Reshaping a nanobody against a transcriptional regulator

The target is a transcriptional regulator, or possibly one domain of it.

Target sequence: MGRNHEKLHNNLEEHRKASGYTQQDLSLAADVSRKSINAIENGIYIPSTVLALKIAKTLNCTVEELFELPNLKKH

The binder is a 118-residue nanobody, numbered sequentially along its chain rather than by an antibody scheme.

Starting design: EVQLVESGGGLVQPGGSLRLSCAASGYTVSDFVNGWYRQAPGKGREFVAAISIRGGTDYADSVKGRFTISRDNSKNTVYLQMNSLRAEDTAVYYCAAVRPFTPPRWYWGQGTQVTVSS

Computed backbone of the complex, before any changes:
Amino acid sequence: MGRNHEKLHNNLEEHRKASGYTQQDLSLAADVSRKSINAIENGIYIPSTVLALKIAKTLNCTVEELFELPNLKKH
Amino acid sequence: EVQLVESGGGLVQPGGSLRLSCAASGYTVSDFVNGWYRQAPGKGREFVAAISIRGGTDYADSVKGRFTISRDNSKNTVYLQMNSLRAEDTAVYYCAAVRPFTPPRWYWGQGTQVTVSS
């Protein structure tokens, strides 16, 4: 059994900061725990579809702007 | 229109307790994320506590174990129970309500003063 090294490319911190939010502010605005936001930004946790959509809508961007598969991105 | 009115602030000795209330009108408290922020003189506004739509709570590290956020849906009111108060807790406390998602809309009360002094 090999390790799963396939990880999401993660732009959450960049988009959060561009929106002027701390992790705690985003937690309230997205109704998502701060621990979840921190874990996602640090690459510890891959969000569910619902969670990813909540965060993207809160930040006024697309899920694809926040999360992308490695080596697939061309835009 | 959404309105938030804080009450329960005051002067208290170190080690004492206060209970802040945030009476909401124009929305149902259980439909919003509710929280408390505070601002000491000359400092930025600081997160204190939040209660999610589903009732989960979160606290700033500086207040964990001493403060408890709760809500009473029958009174449409959010509370902050503050125990074991310290001088560094001195601040104006603001109630906040957030309609999450698109776009998030933040509502704030006018604040209630809490002073912890010997």

The site spans the target's helical stretch from Q24 to A30, the adjoining loop at D31, and helical residues K54, K57 and T58. The nanobody meets it with framework residues and all three CDR loops. Every structure and effect here comes from comparing computed predictions, not from measurement.

Each mutant is built on the current lead, initially the starting design, and compared with it. Mutated positions are the binder's, and the residues they touch are the target's.

Q: Framework aside, D58 in CDR2 hydrogen-bonds to Q24, while in CDR3 V98 touches L28 and A29, and P104 touches A29 and T58. Do D58L, V98I and P104M together gain or lose affinity?

A: They lose a great deal of predicted affinity, and no reliable binding arrangement emerges. Leucine cannot keep the hydrogen bond, but any of the three could be responsible.

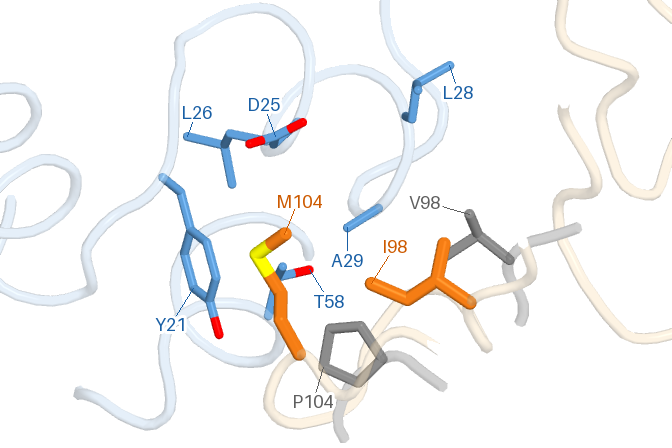
P104M and V98I near target L28, A29 and T58, with old side chains gray, new ones orange and target residues blue. Each close-up shows one of several predicted models, with close polar atoms joined by dashes; only those that persist from model to model count as bonds in the text.

Q: S52 in CDR2 only grazes D31. Is S52D likely to hurt the interaction?

A: No, it probably stays the same. The aspartate puts like charge beside D31 and binder I53 loses its contact there, but a new salt bridge from binder R54 to D31 may compensate.

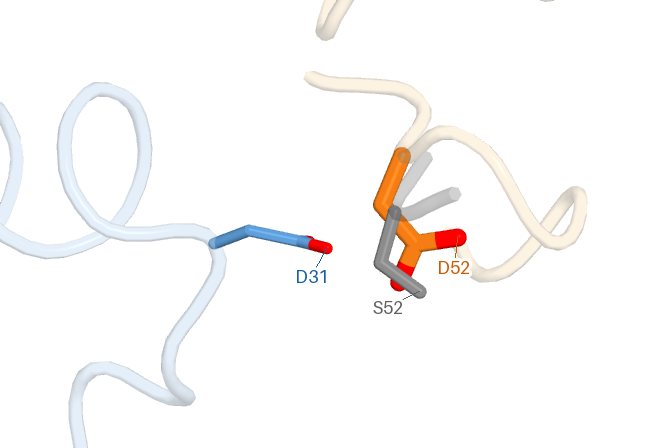
S52D beside target D31.

Q: W106 in CDR3 rests against D25, L28 and A29. Does W106L make the binder stickier?

A: No, it is predicted to be less sticky, with no dependable pose. Leucine is hydrophobic too, but probably too small to replace the broad indole ring.

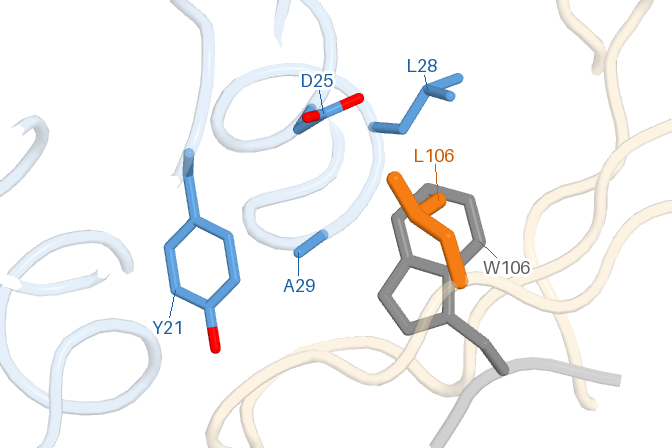
W106L with target Y21, D25, L28 and A29.

Q: Does P104I alone, replacing the proline against A29 and T58, gain or lose affinity?

A: It loses predicted affinity, and its placement becomes uncertain. A branched hydrophobic side chain may fit this part of the loop poorly, though no contacts confirm that.

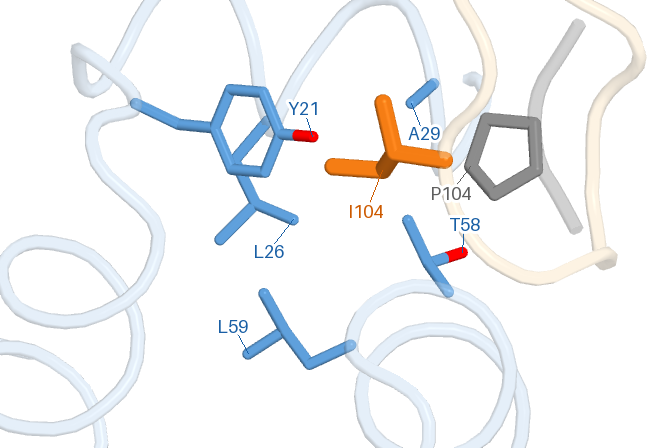
P104I near target Y21, A29 and T58.

Q: I53 in CDR2 leans on D31. F101 in CDR3 touches A30 and K54 and shares a backbone hydrogen bond with A29. Are I53T and F101Y likely to hurt?

A: No, they should actually help, and this mutant becomes the current lead. T53 adds hydrogen bonds to D31, one involving backbone, while Y101 keeps the old contacts and binder P100 loses A30. A hydroxyl plausibly suits an aspartate neighbor, but neither mutation is tested alone.

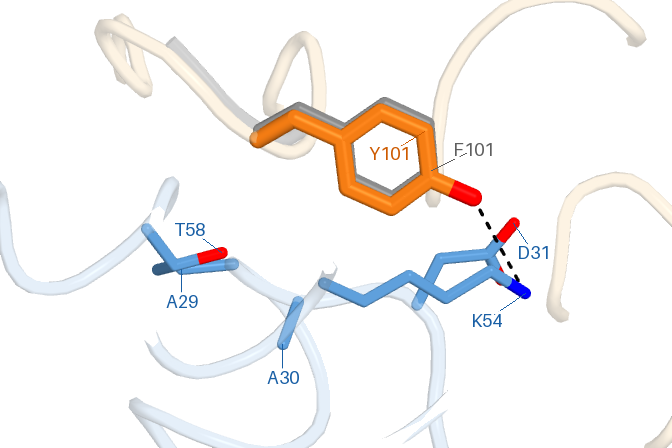
F101Y with target A29, A30, D31 and K54.

Q: S52 skims D31, T53 hydrogen-bonds to it, and P104 meets A29 and T58. Do S52G, T53V and P104H make the binder stickier?

A: No, it is predicted to be about equally sticky, so the lead stands. V53 touches D31 without hydrogen bonds, H104 moves to S19, and P100 leaves D31. New contacts from binder Y101 to D31 and P103 to N60 may offset the losses.

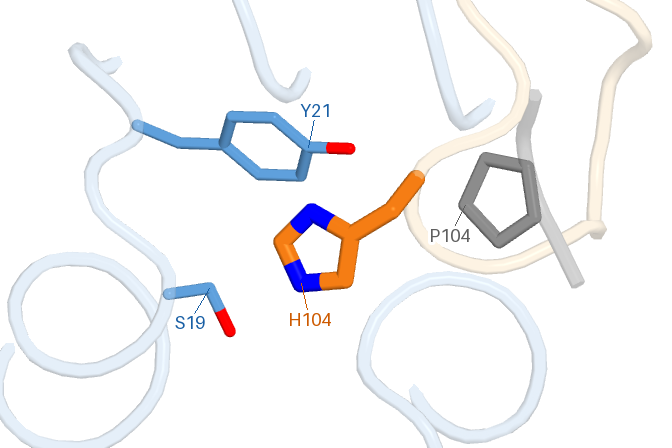
P104H near target S19 and Y21, with the old binder laid onto the new pose.

Q: W106 now covers Y21, D25 and L28. Does W106K gain or lose affinity?

A: Predicted affinity falls sharply, and no convincing complex forms. Lysine could in principle pair with D25, but this patch seems to need a wide ring more than a charge.

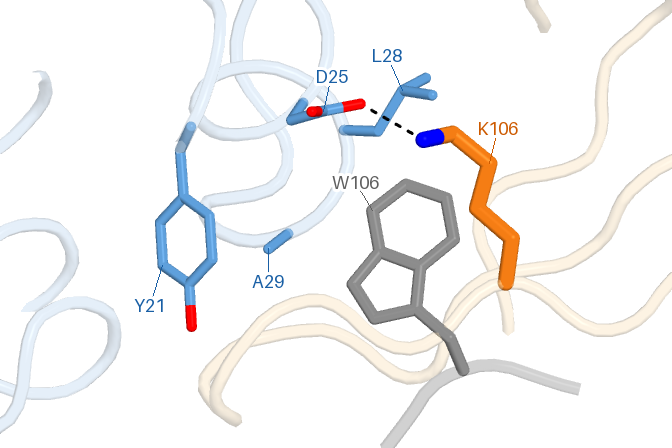
W106K with target Y21, D25, L28 and A29.

Q: V98 contacts L28 and A29, Y101 holds A29, A30 and K54, and W106 covers Y21, D25 and L28. Are V98Y, Y101Q and W106M likely to hurt?

A: Yes, they likely hurt badly, leaving no trustworthy pose. Two aromatic rings vanish and tyrosine may crowd the valine's space, so the blame cannot be divided.

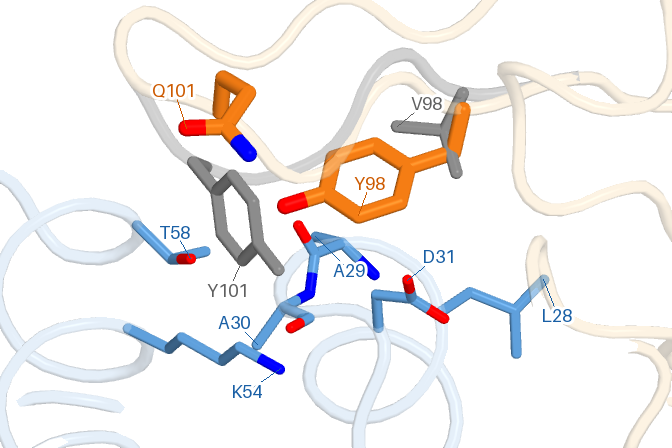
Y101Q and V98Y near target L28, A29 and K54, with the mutant laid onto the earlier pose.

Q: S52 brushes D31, while in CDR3 P100 presses on D31 and T102 on K57. Do S52D, P100F and T102R make the binder stickier?

A: No, it is predicted to be far less sticky, with no settled pose. S52D was neutral in the starting design, so suspicion falls on a bulky ring replacing proline, or on arginine's positive charge near K57.

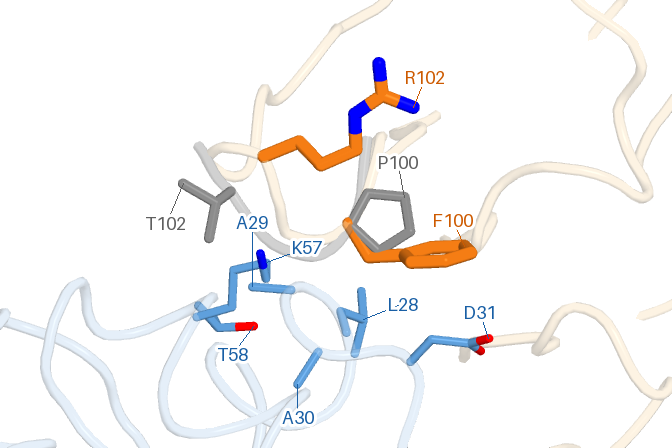
P100F and T102R near target A30, D31 and K57.

Q: S52 and P100 sit by D31, and W106 lies over Y21, D25 and L28. Do S52A, P100G and W106K gain or lose affinity?

A: They lose heavily in the prediction, which finds no firm placement. W106K does similar damage alone, so this says little about the other two.

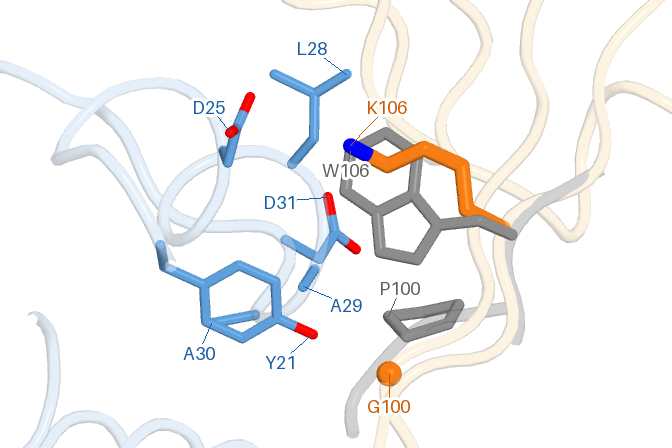
W106K and P100G near target Y21, L28 and D31, with the mutant laid onto the earlier pose.

Q: T102 touches K57, and W106 spans Y21, D25 and L28. Are T102E and W106V likely to hurt?

A: Yes, severe harm is predicted, and the pose is unresolved. Any attraction between glutamate and K57 is probably outweighed by losing the tryptophan.

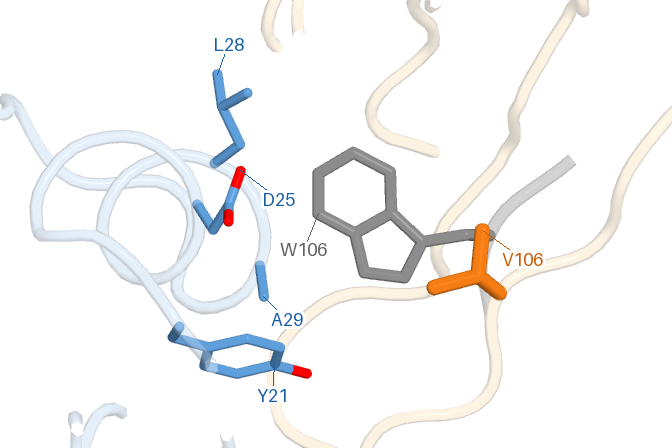
W106V with target Y21, D25, L28 and A29.

Q: Does P104E, at the proline touching A29 and T58, make the binder stickier?

A: No, it is predicted to be about equally sticky and is not kept. E104 has no lasting target contact, while Y101 picks up D31. The proline's contacts look dispensable, so their loss alone is unlikely to explain P104I.

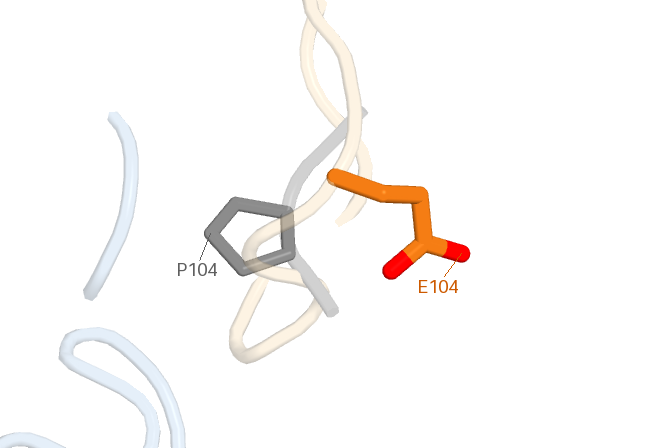
P104E, with the old binder laid onto the new pose and no target residue close enough to draw.

Q: Y101 meets A29, A30 and K54, T102 meets K57, and P104 meets A29 and T58. Do Y101T, T102S and P104T gain or lose affinity?

A: A large loss is predicted, with no credible pose. Removing the ring at 101 is a plausible cause, though it is not isolated here.

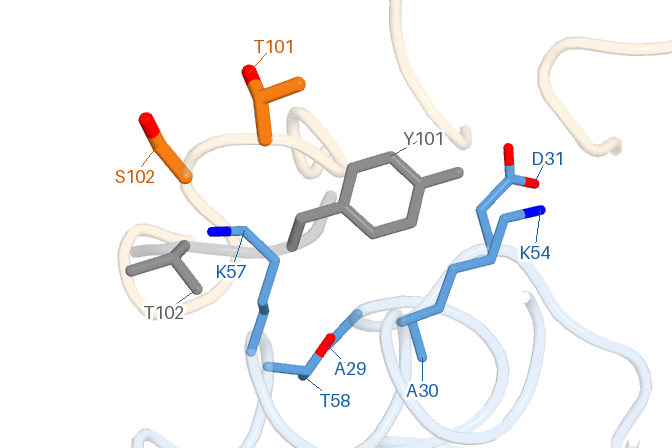
Y101T and T102S near target A29, K54 and K57, with the mutant laid onto the earlier pose.

Q: D58 hydrogen-bonds to Q24. Is D58E likely to hurt?

A: No, it should help, and it joins the current lead. E58 keeps the Q24 bond, touches S33 and hydrogen-bonds to the backbone of R34. The extra methylene apparently lets the same carboxylate reach more partners.

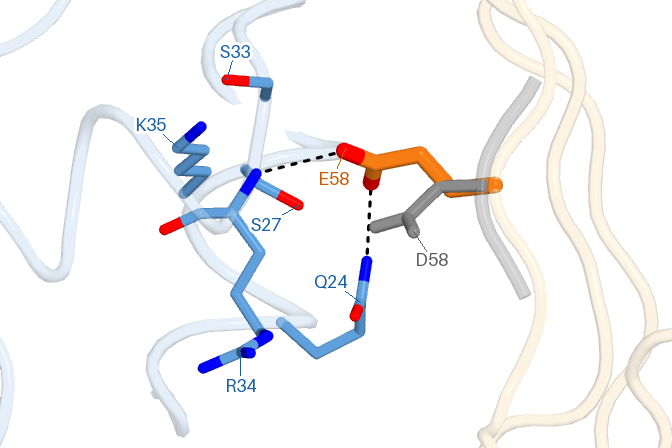
D58E with target Q24, S33 and R34.

Q: S52 makes only glancing contact with D31. Does S52Y make the binder stickier?

A: Yes, it is predicted to be stickier and becomes the current lead. Y52 lies against D31 and hydrogen-bonds to Q24 and S27. The ring seems to fill unused space and carry a hydroxyl to partners serine cannot reach.

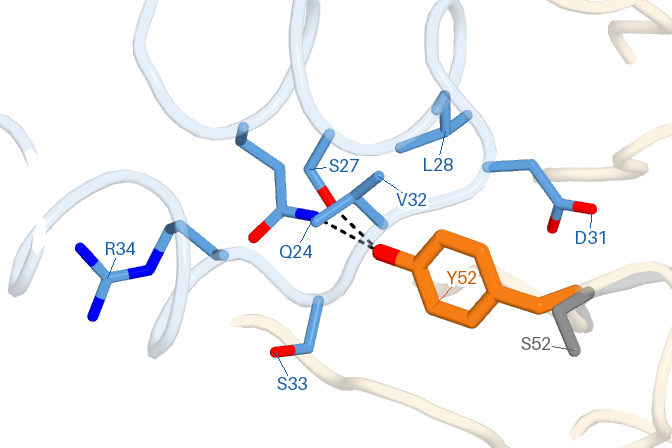
S52Y with target Q24, S27 and D31.

Q: Does Y52R, replacing the tyrosine that touches D31 and bonds to Q24 and S27, gain or lose affinity?

A: It loses predicted affinity. R52 runs along D31, V32 and S33, but drops both hydrogen bonds and forms no salt bridge. Opposite charge near D31 seems a poor substitute.

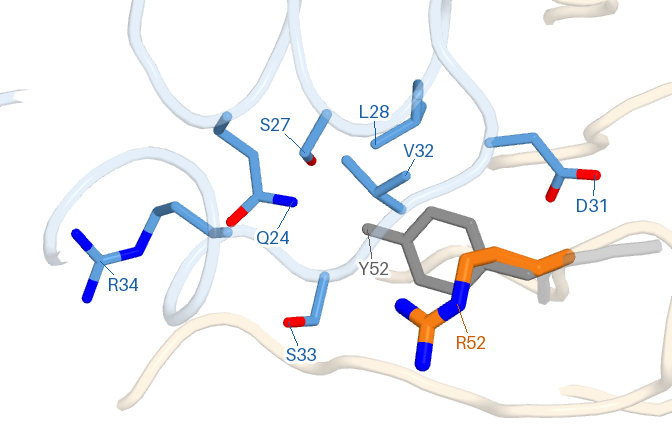
Y52R with target Q24, S27, D31, V32 and S33.

Q: Y101 now touches K54, K57 and T58 and keeps its backbone bond to A29. Is Y101R likely to hurt?

A: Yes, it likely hurts. R101 holds no stable contact, V98 loses A29 and W106 loses Y21, although Y52 gains S33. The target's two lysines may repel the arginine and unsettle the loop.

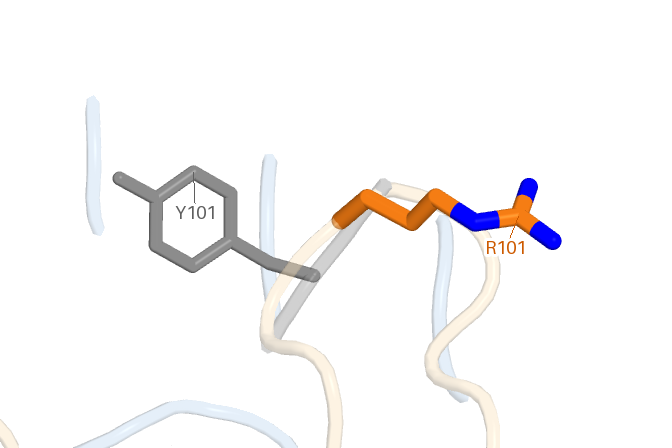
Y101R, with the old binder laid onto the new pose and no target residue close enough to draw.

Q: Does Y101W, at that same position by A29, K54, K57 and T58, make the binder stickier?

A: No, predicted stickiness is about equal, and tyrosine stays. W101 keeps the A29 backbone bond and touches A30 and K54, suggesting that either aromatic ring serves.

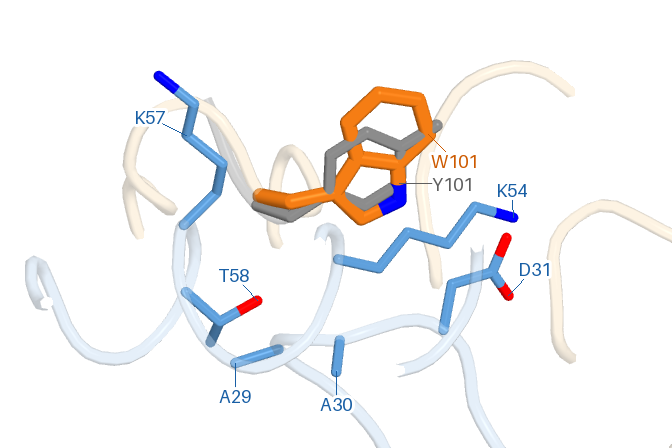
Y101W with target A29, A30, K54 and K57.

Q: In CDR3, R99 and R105 make no lasting target contact, while P104 touches A29 and T58. Do R99K, P104Q and R105G gain or lose affinity?

A: They gain predicted affinity and are carried forward. K99 only brushes A29, and Q104 and G105 hold no contact. However, Y101 gains D31 and a hydrogen bond to K54, and P103 reaches N60. The loop may settle better, but no single mutation can be credited.

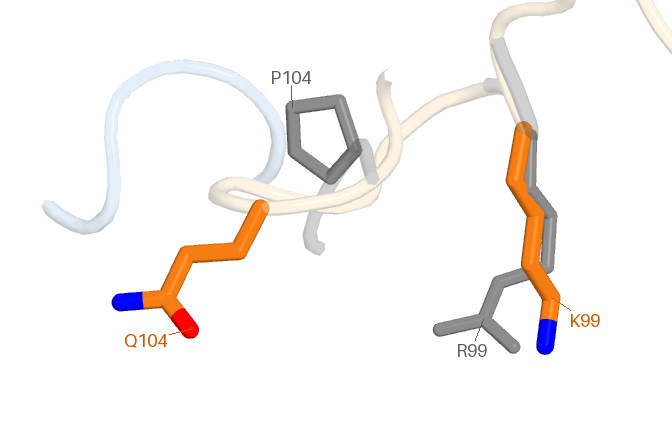
P104Q and R99K, with the old binder laid onto the new pose and no target residue close enough to draw.

That mutant is the best overall, carrying S52Y, I53T, D58E, R99K, F101Y, P104Q and R105G. It is predicted to bind far better than the starting design, with a confidently modelled interface.

Final design: EVQLVESGGGLVQPGGSLRLSCAASGYTVSDFVNGWYRQAPGKGREFVAAIYTRGGTEYADSVKGRFTISRDNSKNTVYLQMNSLRAEDTAVYYCAAVKPYTPQGWYWGQGTQVTVSS

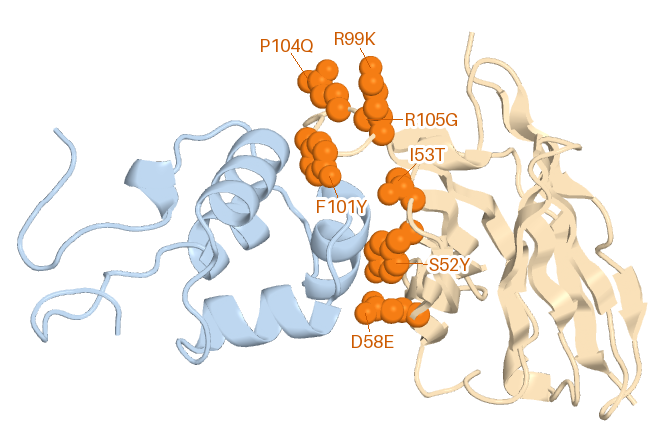
The final complex, target pale blue and binder pale orange, with side chains that differ from the start as orange spheres.

For this target, the predictions favor hydrophobic cover over its L28 and A29. Binder V33, Y37, F47, A50 and V98 surround L28, though only V98 is varied, and never alone. The binder's W106 extends that cover to Y21 and D25, and every mutant replacing it fares worse. Position 101 favors an uncharged aromatic ring beside target K54, with its backbone bonded to A29.

In CDR2, the predictions favor polar groups with reach: tyrosine at 52 for target Q24 and S27, and glutamate at 58 for Q24 and the R34 backbone. Threonine at 53 suits D31, with weaker evidence. They argue against arginine at 52 or 101, smaller side chains at 106, and isoleucine at 104, a position that can otherwise take a polar residue making no target contact.